Q: The site on this CNP1-like family protein, from a Gammaproteobacteria bacterium, mixes aromatic and aliphatic side chains with polar loops and charges. How can a helical minibinder cover the greasy parts without stranding polar groups?

Target: MFLNPARRYRLGVLLACLWICQPQVSLAEDEGVKFDFVEREPWKEQLGNLPAYPDGSHYVAVPVQIAGSSMQMFIDEPSLTLGDEGVVRYALLLRSPTGTENLFYEGIRCTTQEWRSYAYGTRGGAWQSLGETPWRPIRGVGFERYREQLFRYYLCNAKVGPLQRDEMLKRMRYGVPRDAD

Starting binder: QSEEDEEATNAARYLLNALQQAIEDDDEDSADFLMDQLFSLLQRFRDTPRARRFLRRAFRAYRAYKRRR

Backbone model:
């Protein structure tokens, strides 16, 4: 579909044309692929309310394999959501071998390979906000190795963006399908 | 002093304490995670004296820990 008036004005030739003088050029709806030149709004996060604080009975283990690590990682199933703006959000529990637990509410943006945190959990069983934290790239070093596995295998698909929520949970519970991409 | 600044200060104090506990427990993965969270929290305030103080304390403890590992 081609709606470029400037191209049509060049068809003043005509005729000349004779018989094969081709105004077909440019004409019509067939003048090349039309790209949408409407300015897009910048992406904007659509952050909702914090989820219910996890009650501990709905954690799903994330089978992350990092050499030399004994850290256990769990996602609270009720908090796992995919927002309309494309952010996957989840409450993440990290349990160390010594039994220390750290609970955070985080988001991953699949299209840009970025993360941020929204809140931390306290031992009193309540969320405390971290306020406005920046989106940061997932670089795969240090602890970002764990987020890289979440991004690469459990939450996102490199070609299409975020997975559907039920597929995310299926991968955590039953493993990543061979040839899942 | 906004409510947001007090909220960030409370979070920074909590995260610094948690980082110090992870270091004391020799839990490198938790220390890496908590340092990451603390840096993310304070990045928008990095030009304030309070945020720089929290970051300096955190990085000093964290770097000393990583050197011993």
């Amino acid at each position: 579909m081609f709606l470029n008036p400037a191209r049509r004005y060049r068809l003043g030739v005509l005729l000349a044309c004779l018989w094969i003088c081709q105004p077909q050029v440019s004409l019509a709806e067939d003048e090349g692929v039309k790209f949408d030149f409407v300015e897009r709004e910048p992406w904007k996060e659509q952050l909702g309310n914090l989820p219910a604080y996890p009650d501990g009975s709905h954690y799903v283990a994330v089978p992350v394999q990092i050499a030399g690590s004994s850290m256990q990682m769990f996602i609270d199933e009720p908090s796992l959501t995919l927002g309309d703006e494309g952010v996957v959000r989840y409450a993440l529990l990290l349990r160390s071998p010594t039994g220390t637990e750290n609970l955070f509410y985080e988001g991953i943006r699949c299209t840009t390979q970025e993360w941020r945190s929204y809140a931390y959990g306290t031992r009193g069983g309540a969320w405390q906000s971290l306020g406005e934290t920046p989106w940061r790239p997932i670089r795969g070093v240090g602890f970002e190795r764990y987020r890289e596995q979440l991004f690469r295998y459990y939450l996102c698909n490199a070609k299409v963006g975020p997975l559907q929520r039920d597929e995310m949970l299926k991968r955590m519970r039953y493993g990543v399908p061979r040839d899942a991409d | 002093q906004s409510e947001e600044d007090e909220e960030a200060t409370n979070a920074a104090r909590y995260l610094l304490n948690a980082l110090q506990q992870a270091i004391e427990d020799d839990d490198e993965d938790s220390a890496d995670f908590l340092m990451d969270q603390l840096f993310s929290l304070l990045q928008r305030f990095r030009d304030t004296p309070r945020a720089r103080r929290f970051l300096r304390r955190a990085f000093r403890a964290y770097r000393a820990y990583k050197r011993r590992r």

A: Variants probe that, each built on and compared with the running best. All structures and binding outcomes here are computed, not measured. Substituted residues are the binder's; the partners they touch are the target's.

Q: Y14 touches Y120 and hydrogen-bonds to G121's backbone, F33 rests on L94, F104 and F143, and Q37 hydrogen-bonds to E106 and S117. Do Y14I, F33S and Q37R weaken or strengthen binding?

A: They greatly weaken predicted binding. I14 loses the hydrogen bond, and S33 probably leaves the hydrophobic patch underfilled. R37 pairs with E106 but approaches the like-charged R147.

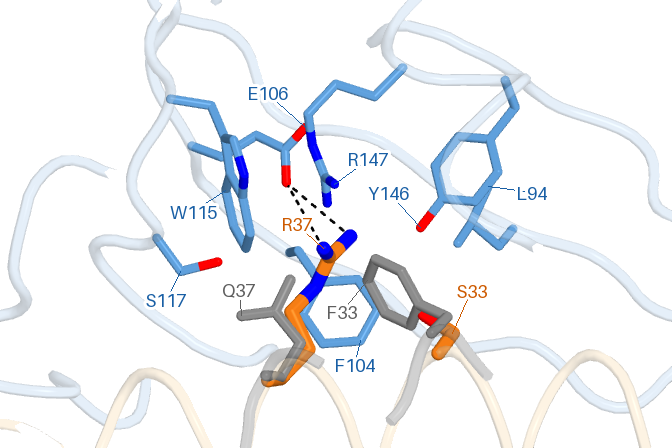
Q37R and F33S near target L94, F104, E106 and R147, with old side chains gray, new ones orange and target residues blue. Throughout, dashed lines are the polar contacts of just the one model drawn; the description keeps to bonds found in a majority of the models.

Q: D29 hydrogen-bonds to S69 and Y146, S30 grazes N102, and F33 covers the hydrophobic patch. Should I prioritize D29Y, S30H and F33L?

A: No, predicted binding falls sharply. No reliable docking emerges, though the larger rings at 29 and 30 might crowd the interface.

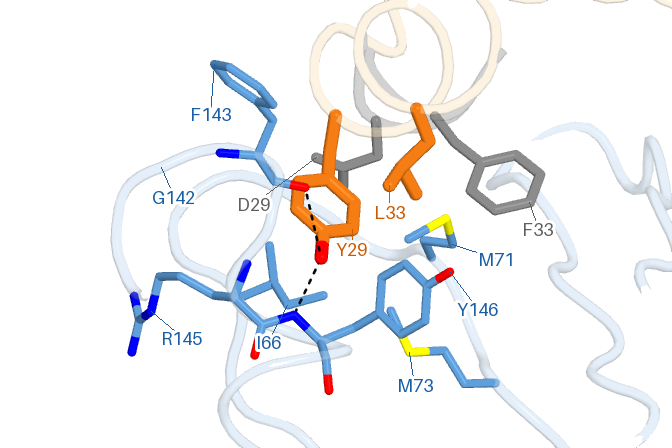
D29Y and F33L near target M71, F143 and Y146.

Q: D27 hydrogen-bonds to S96, D29 to S69 and Y146, and Q37 to E106 and S117. What do D27E, D29A and Q37D do to the complex's strength?

A: They weaken it greatly in the prediction, leaving its geometry uncertain. Alanine lacks a hydrogen-bonding side chain, and D37 could repel target E106.

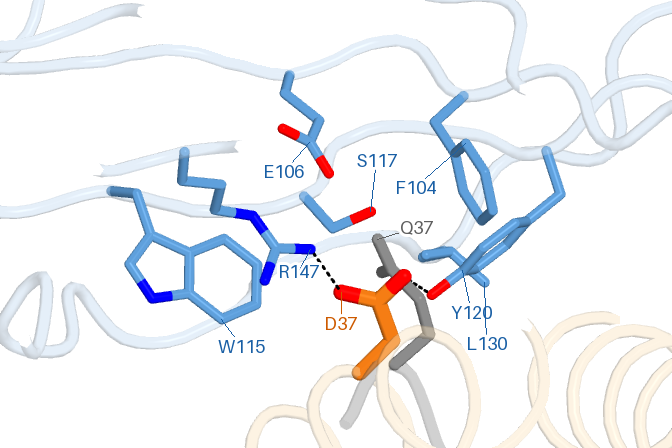
Q37D near target F104, E106 and S117.

Q: E7 touches S129, L34 touches N102 and F104, and L41 touches L130. Do E7G, L34Q and L41P weaken or strengthen binding?

A: Modelled binding is far weaker, with no dependable placement. Glycine and proline plausibly destabilize both contacting helices.

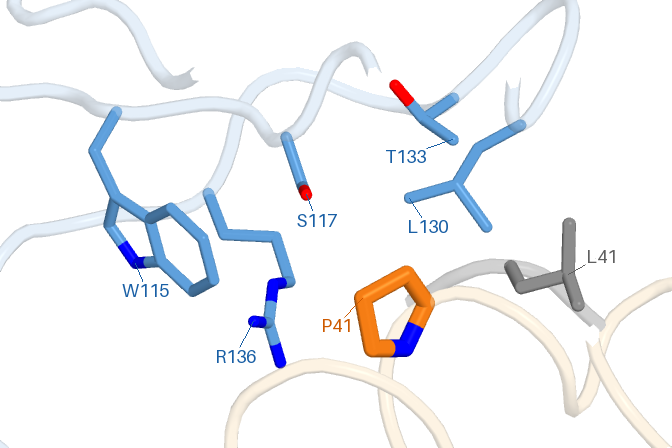
L41P near target W115 and L130.

Q: E4 lies near the like-charged E132, A18 grazes N102, and F39 rests on R136. Should I prioritize E4Y, A18I and F39L?

A: No, predicted binding falls. Y4 meets E132, but I18 adds little and L39 has no lasting partner. Losing the ring against R136 may outweigh the relieved repulsion.

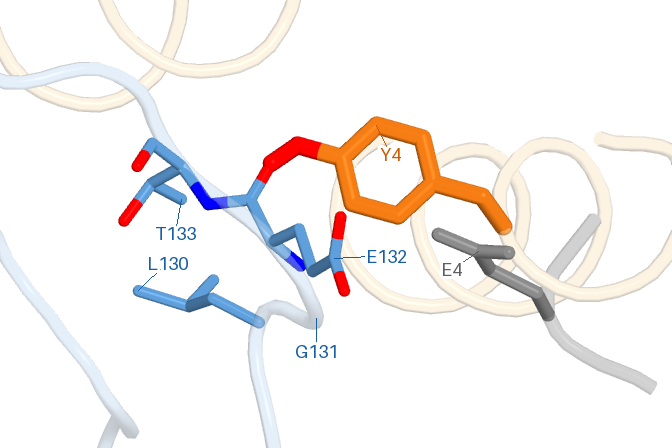
E4Y near target G131 and E132.

Q: S30 skims S96, F33 covers the hydrophobic patch, and R44 hydrogen-bonds to E132's backbone. What do S30Q, F33S and R44F do to the complex?

A: They are predicted to weaken it greatly, and no trustworthy arrangement appears. Serine at 33 is again a suspect, though never tested alone.

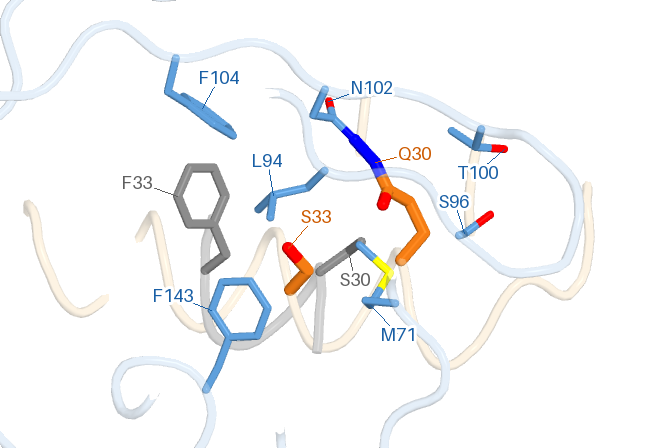
F33S and S30Q near target L94, S96, F104 and F143.

Q: Y14 contacts Y120 and G121, F33 contacts L94, F104 and F143, and L41 contacts L130. Do Y14E, F33L and L41Q weaken or strengthen binding?

A: They strengthen predicted binding, giving a new running best. E14 meets Q128, Q41 meets T133, and L33 nestles against L94, N102, F104 and Y146. Leucine apparently keeps the patch covered, so F33L alone is unlikely to explain the earlier loss.

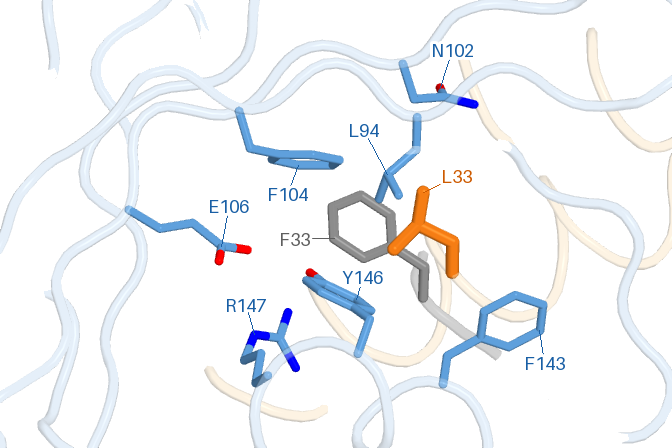
F33L near target L94, N102, F104 and Y146.

Q: Now E7 hydrogen-bonds to S129, L34 touches Y120, and R44 hydrogen-bonds to L130's backbone. Should I prioritize E7N, L34M and R44V?

A: Yes, predicted binding rises, and all three carry forward. N7 hydrogen-bonds to Q128 and S129's backbone, while V44 only brushes E132. M34 spans N102, F104 and Y120, perhaps because flexible methionine follows that surface better.

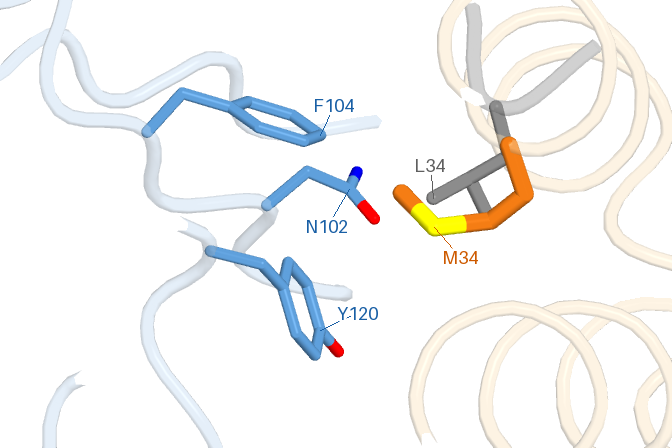
L34M near target N102, F104 and Y120.

Q: A11 touches Q128 and L130, D29 hydrogen-bonds to S70, and S40 touches W115 and R136. What do A11T, D29W and S40V do to the complex?

A: They weaken it greatly in the model. T11 hydrogen-bonds to Q128, V40 keeps W115, and W29 reaches M71, L94, S96 and F143. However, the binder shifts and its first helix loses contacts, possibly to accommodate the added bulk.

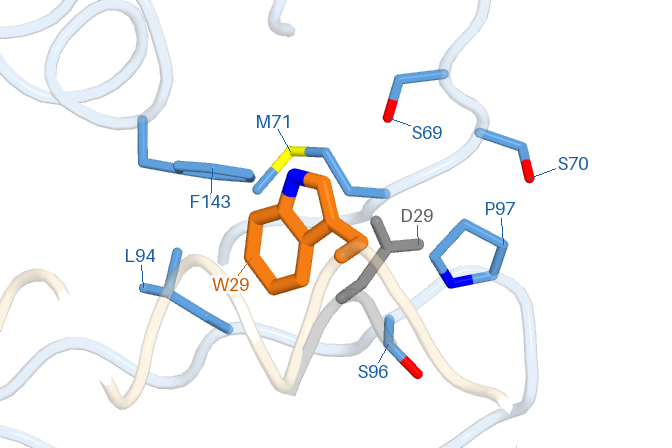
D29W near target M71, L94, S96 and F143.

Q: E4 sits near E132, L15 rests on Y120 and L130, and D29 contacts S70 and M71. Do E4D, L15E and D29E weaken or strengthen binding?

A: Predicted binding weakens sharply, with no convincing docking. E15 would put charge against hydrophobic side chains, a likely penalty.

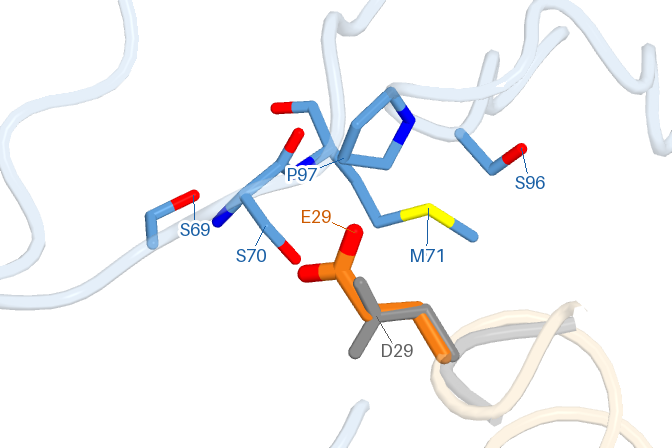
D29E, overlaid on the earlier design's pose, near target S70 and M71.

Q: D32 and D36 touch F143, D36 also pairs with R147, and L33 fills the patch. Should I prioritize D32E, L33G and D36P?

A: No, expected binding drops steeply, and the placement is unresolved. Glycine removes the central side chain, while proline probably distorts the helix.

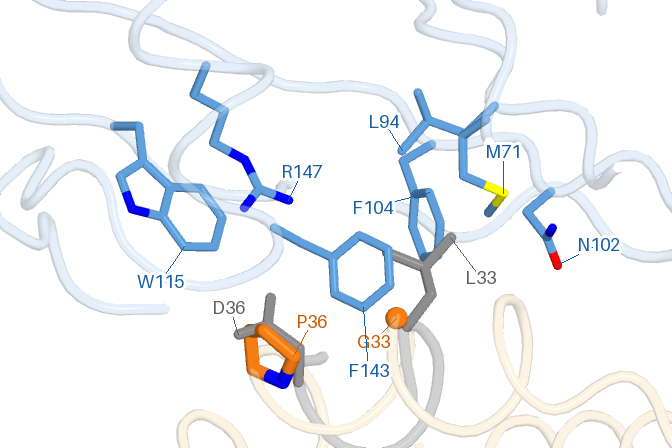
L33G and D36P, overlaid on the earlier design's pose, near target F104, F143 and R147.

Q: N10 grazes Q128, D27 hydrogen-bonds to S96, T98 and T100, and D36 pairs with R147. What do N10D, D27Y and D36H do to the complex?

A: They greatly weaken it in the prediction, with no credible arrangement. Tyrosine probably cannot replace a compact carboxylate among those hydroxyls, and histidine would forfeit the salt bridge.

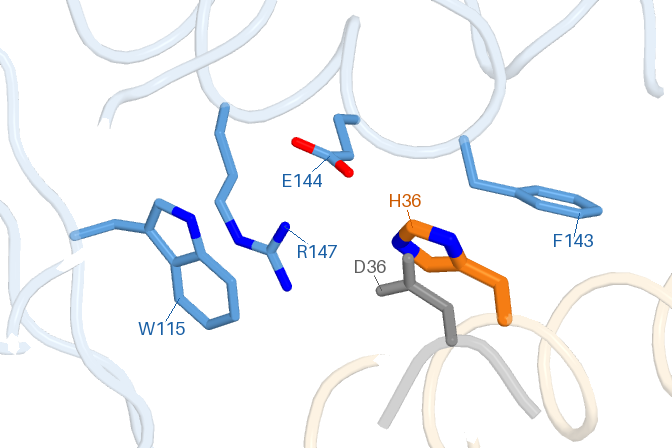
D36H near target F143, E144 and R147.

Q: E4 still faces E132, A18 touches Y120, and Q43 has no lasting partner. Do E4Q, A18Q and Q43D weaken or strengthen binding?

A: They strengthen predicted binding and join the running best. Q4 hydrogen-bonds to the backbone of L130 and E132, Q18 to that of G121, and D43 forms a salt bridge with R136. Relieved repulsion and new polar partners may all contribute.

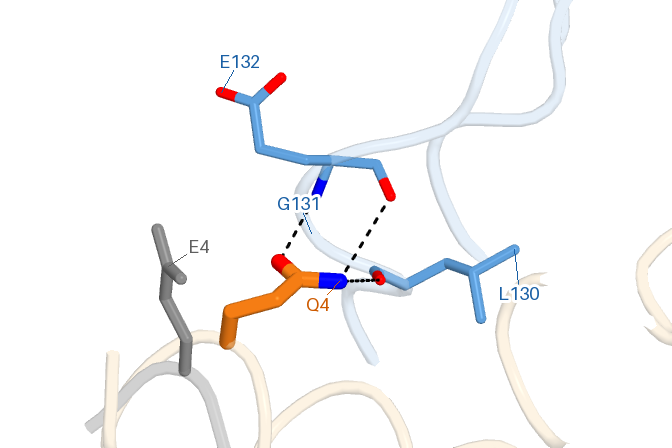
E4Q near target L130, G131 and E132.

Q: L33 contacts M71, L94, N102, F104 and F143, Q41 hydrogen-bonds to R136, and D43 pairs with it. Should I prioritize L33M, Q41L and D43N?

A: No, predicted binding falls sharply. M33 loses M71, L41 touches Y120 and L130, and N43 only skims R136. Giving up both polar links to that arginine is a plausible cause.

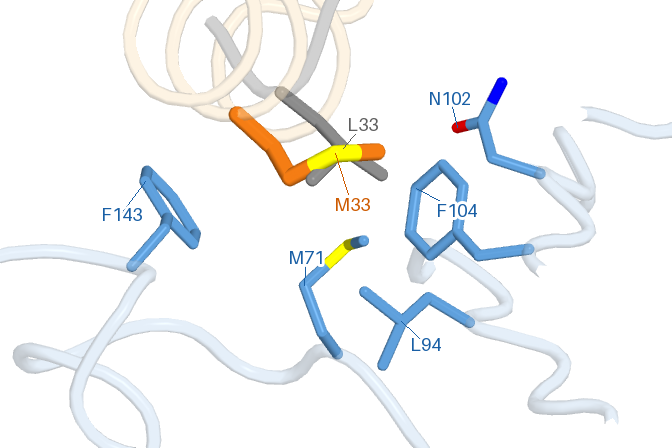
L33M near target M71, L94, F104 and F143.

Q: D29 hydrogen-bonds to S70's backbone, M34 touches N102 and F104, and D36 touches F143 near the like-charged E144. What do D29P, M34L and D36N do to the complex?

A: Nothing notable in the prediction, so the running best stays. P29 keeps M71 and P97, L34 grazes N102, and N36 keeps F143 without the repulsion. Gains and losses may cancel, and proline is often tolerated near a helix's start.

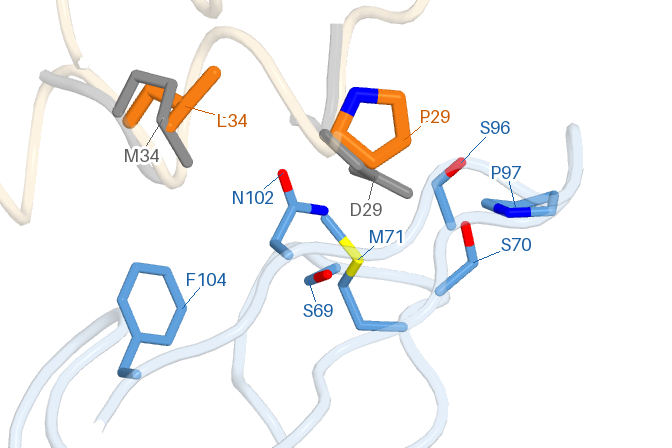
D29P and M34L near target M71, P97, N102 and F104.

Q: E14 touches T122, L33 fills the patch, and M34 lies against N102 and F104. Do E14Q, L33I and M34Y weaken or strengthen binding?

A: Modelled binding is far weaker. Q14 meets Y120, I33 loses N102, and Y34 hydrogen-bonds to N102 but leaves F104. Branched isoleucine and rigid tyrosine may fit less well, though the contacts don't clearly explain so large a drop.

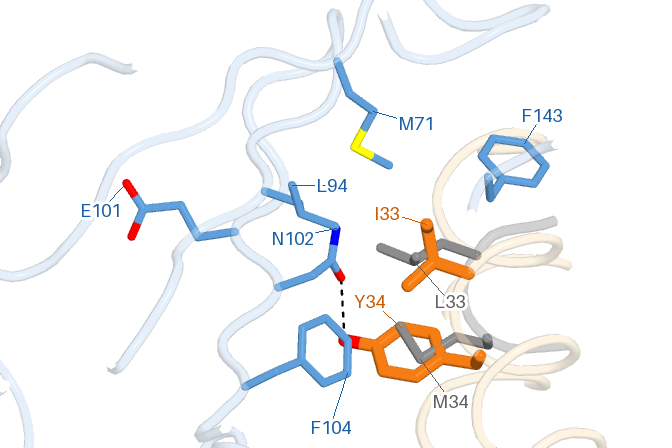
L33I and M34Y near target M71, L94, N102 and F104.

Q: Which design comes out best overall?

A: The one carrying E4Q, E7N, Y14E, A18Q, F33L, L34M, L41Q, Q43D and R44V. Its modelled interface is confident, and it is predicted to bind far better than the start.

Final binder: QSEQDENATNAARELLNQLQQAIEDDDEDSADLMMDQLFSQLDVFRDTPRARRFLRRAFRAYRAYKRRR

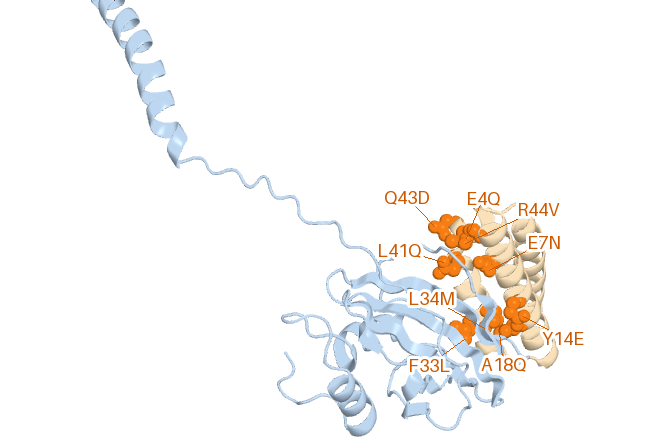
The whole final complex, with the target pale blue, the binder pale orange and side chains that differ from the start as orange spheres.

Q: What does this target want from a binder?

A: Substitutions came in groups, so individual roles are inferred. The predictions favor a hydrophobic center: binder L33 against target M71, L94, F104 and F143, with M34 alongside, and binder A11 and L15 against target Y120.

Around it, they favor matched polar groups: binder D27 among target S96, T98 and T100, glutamines at 4 and 18 for exposed target backbone, and binder Q41 and D43 for target R136. Binder positions 29 and 36 appear not to require charge, since proline and asparagine are tolerated together.

They disfavor tiny side chains at 33, large rings at 27 or 29, charge at 15, and glycine or proline in the middle of the contacting helices.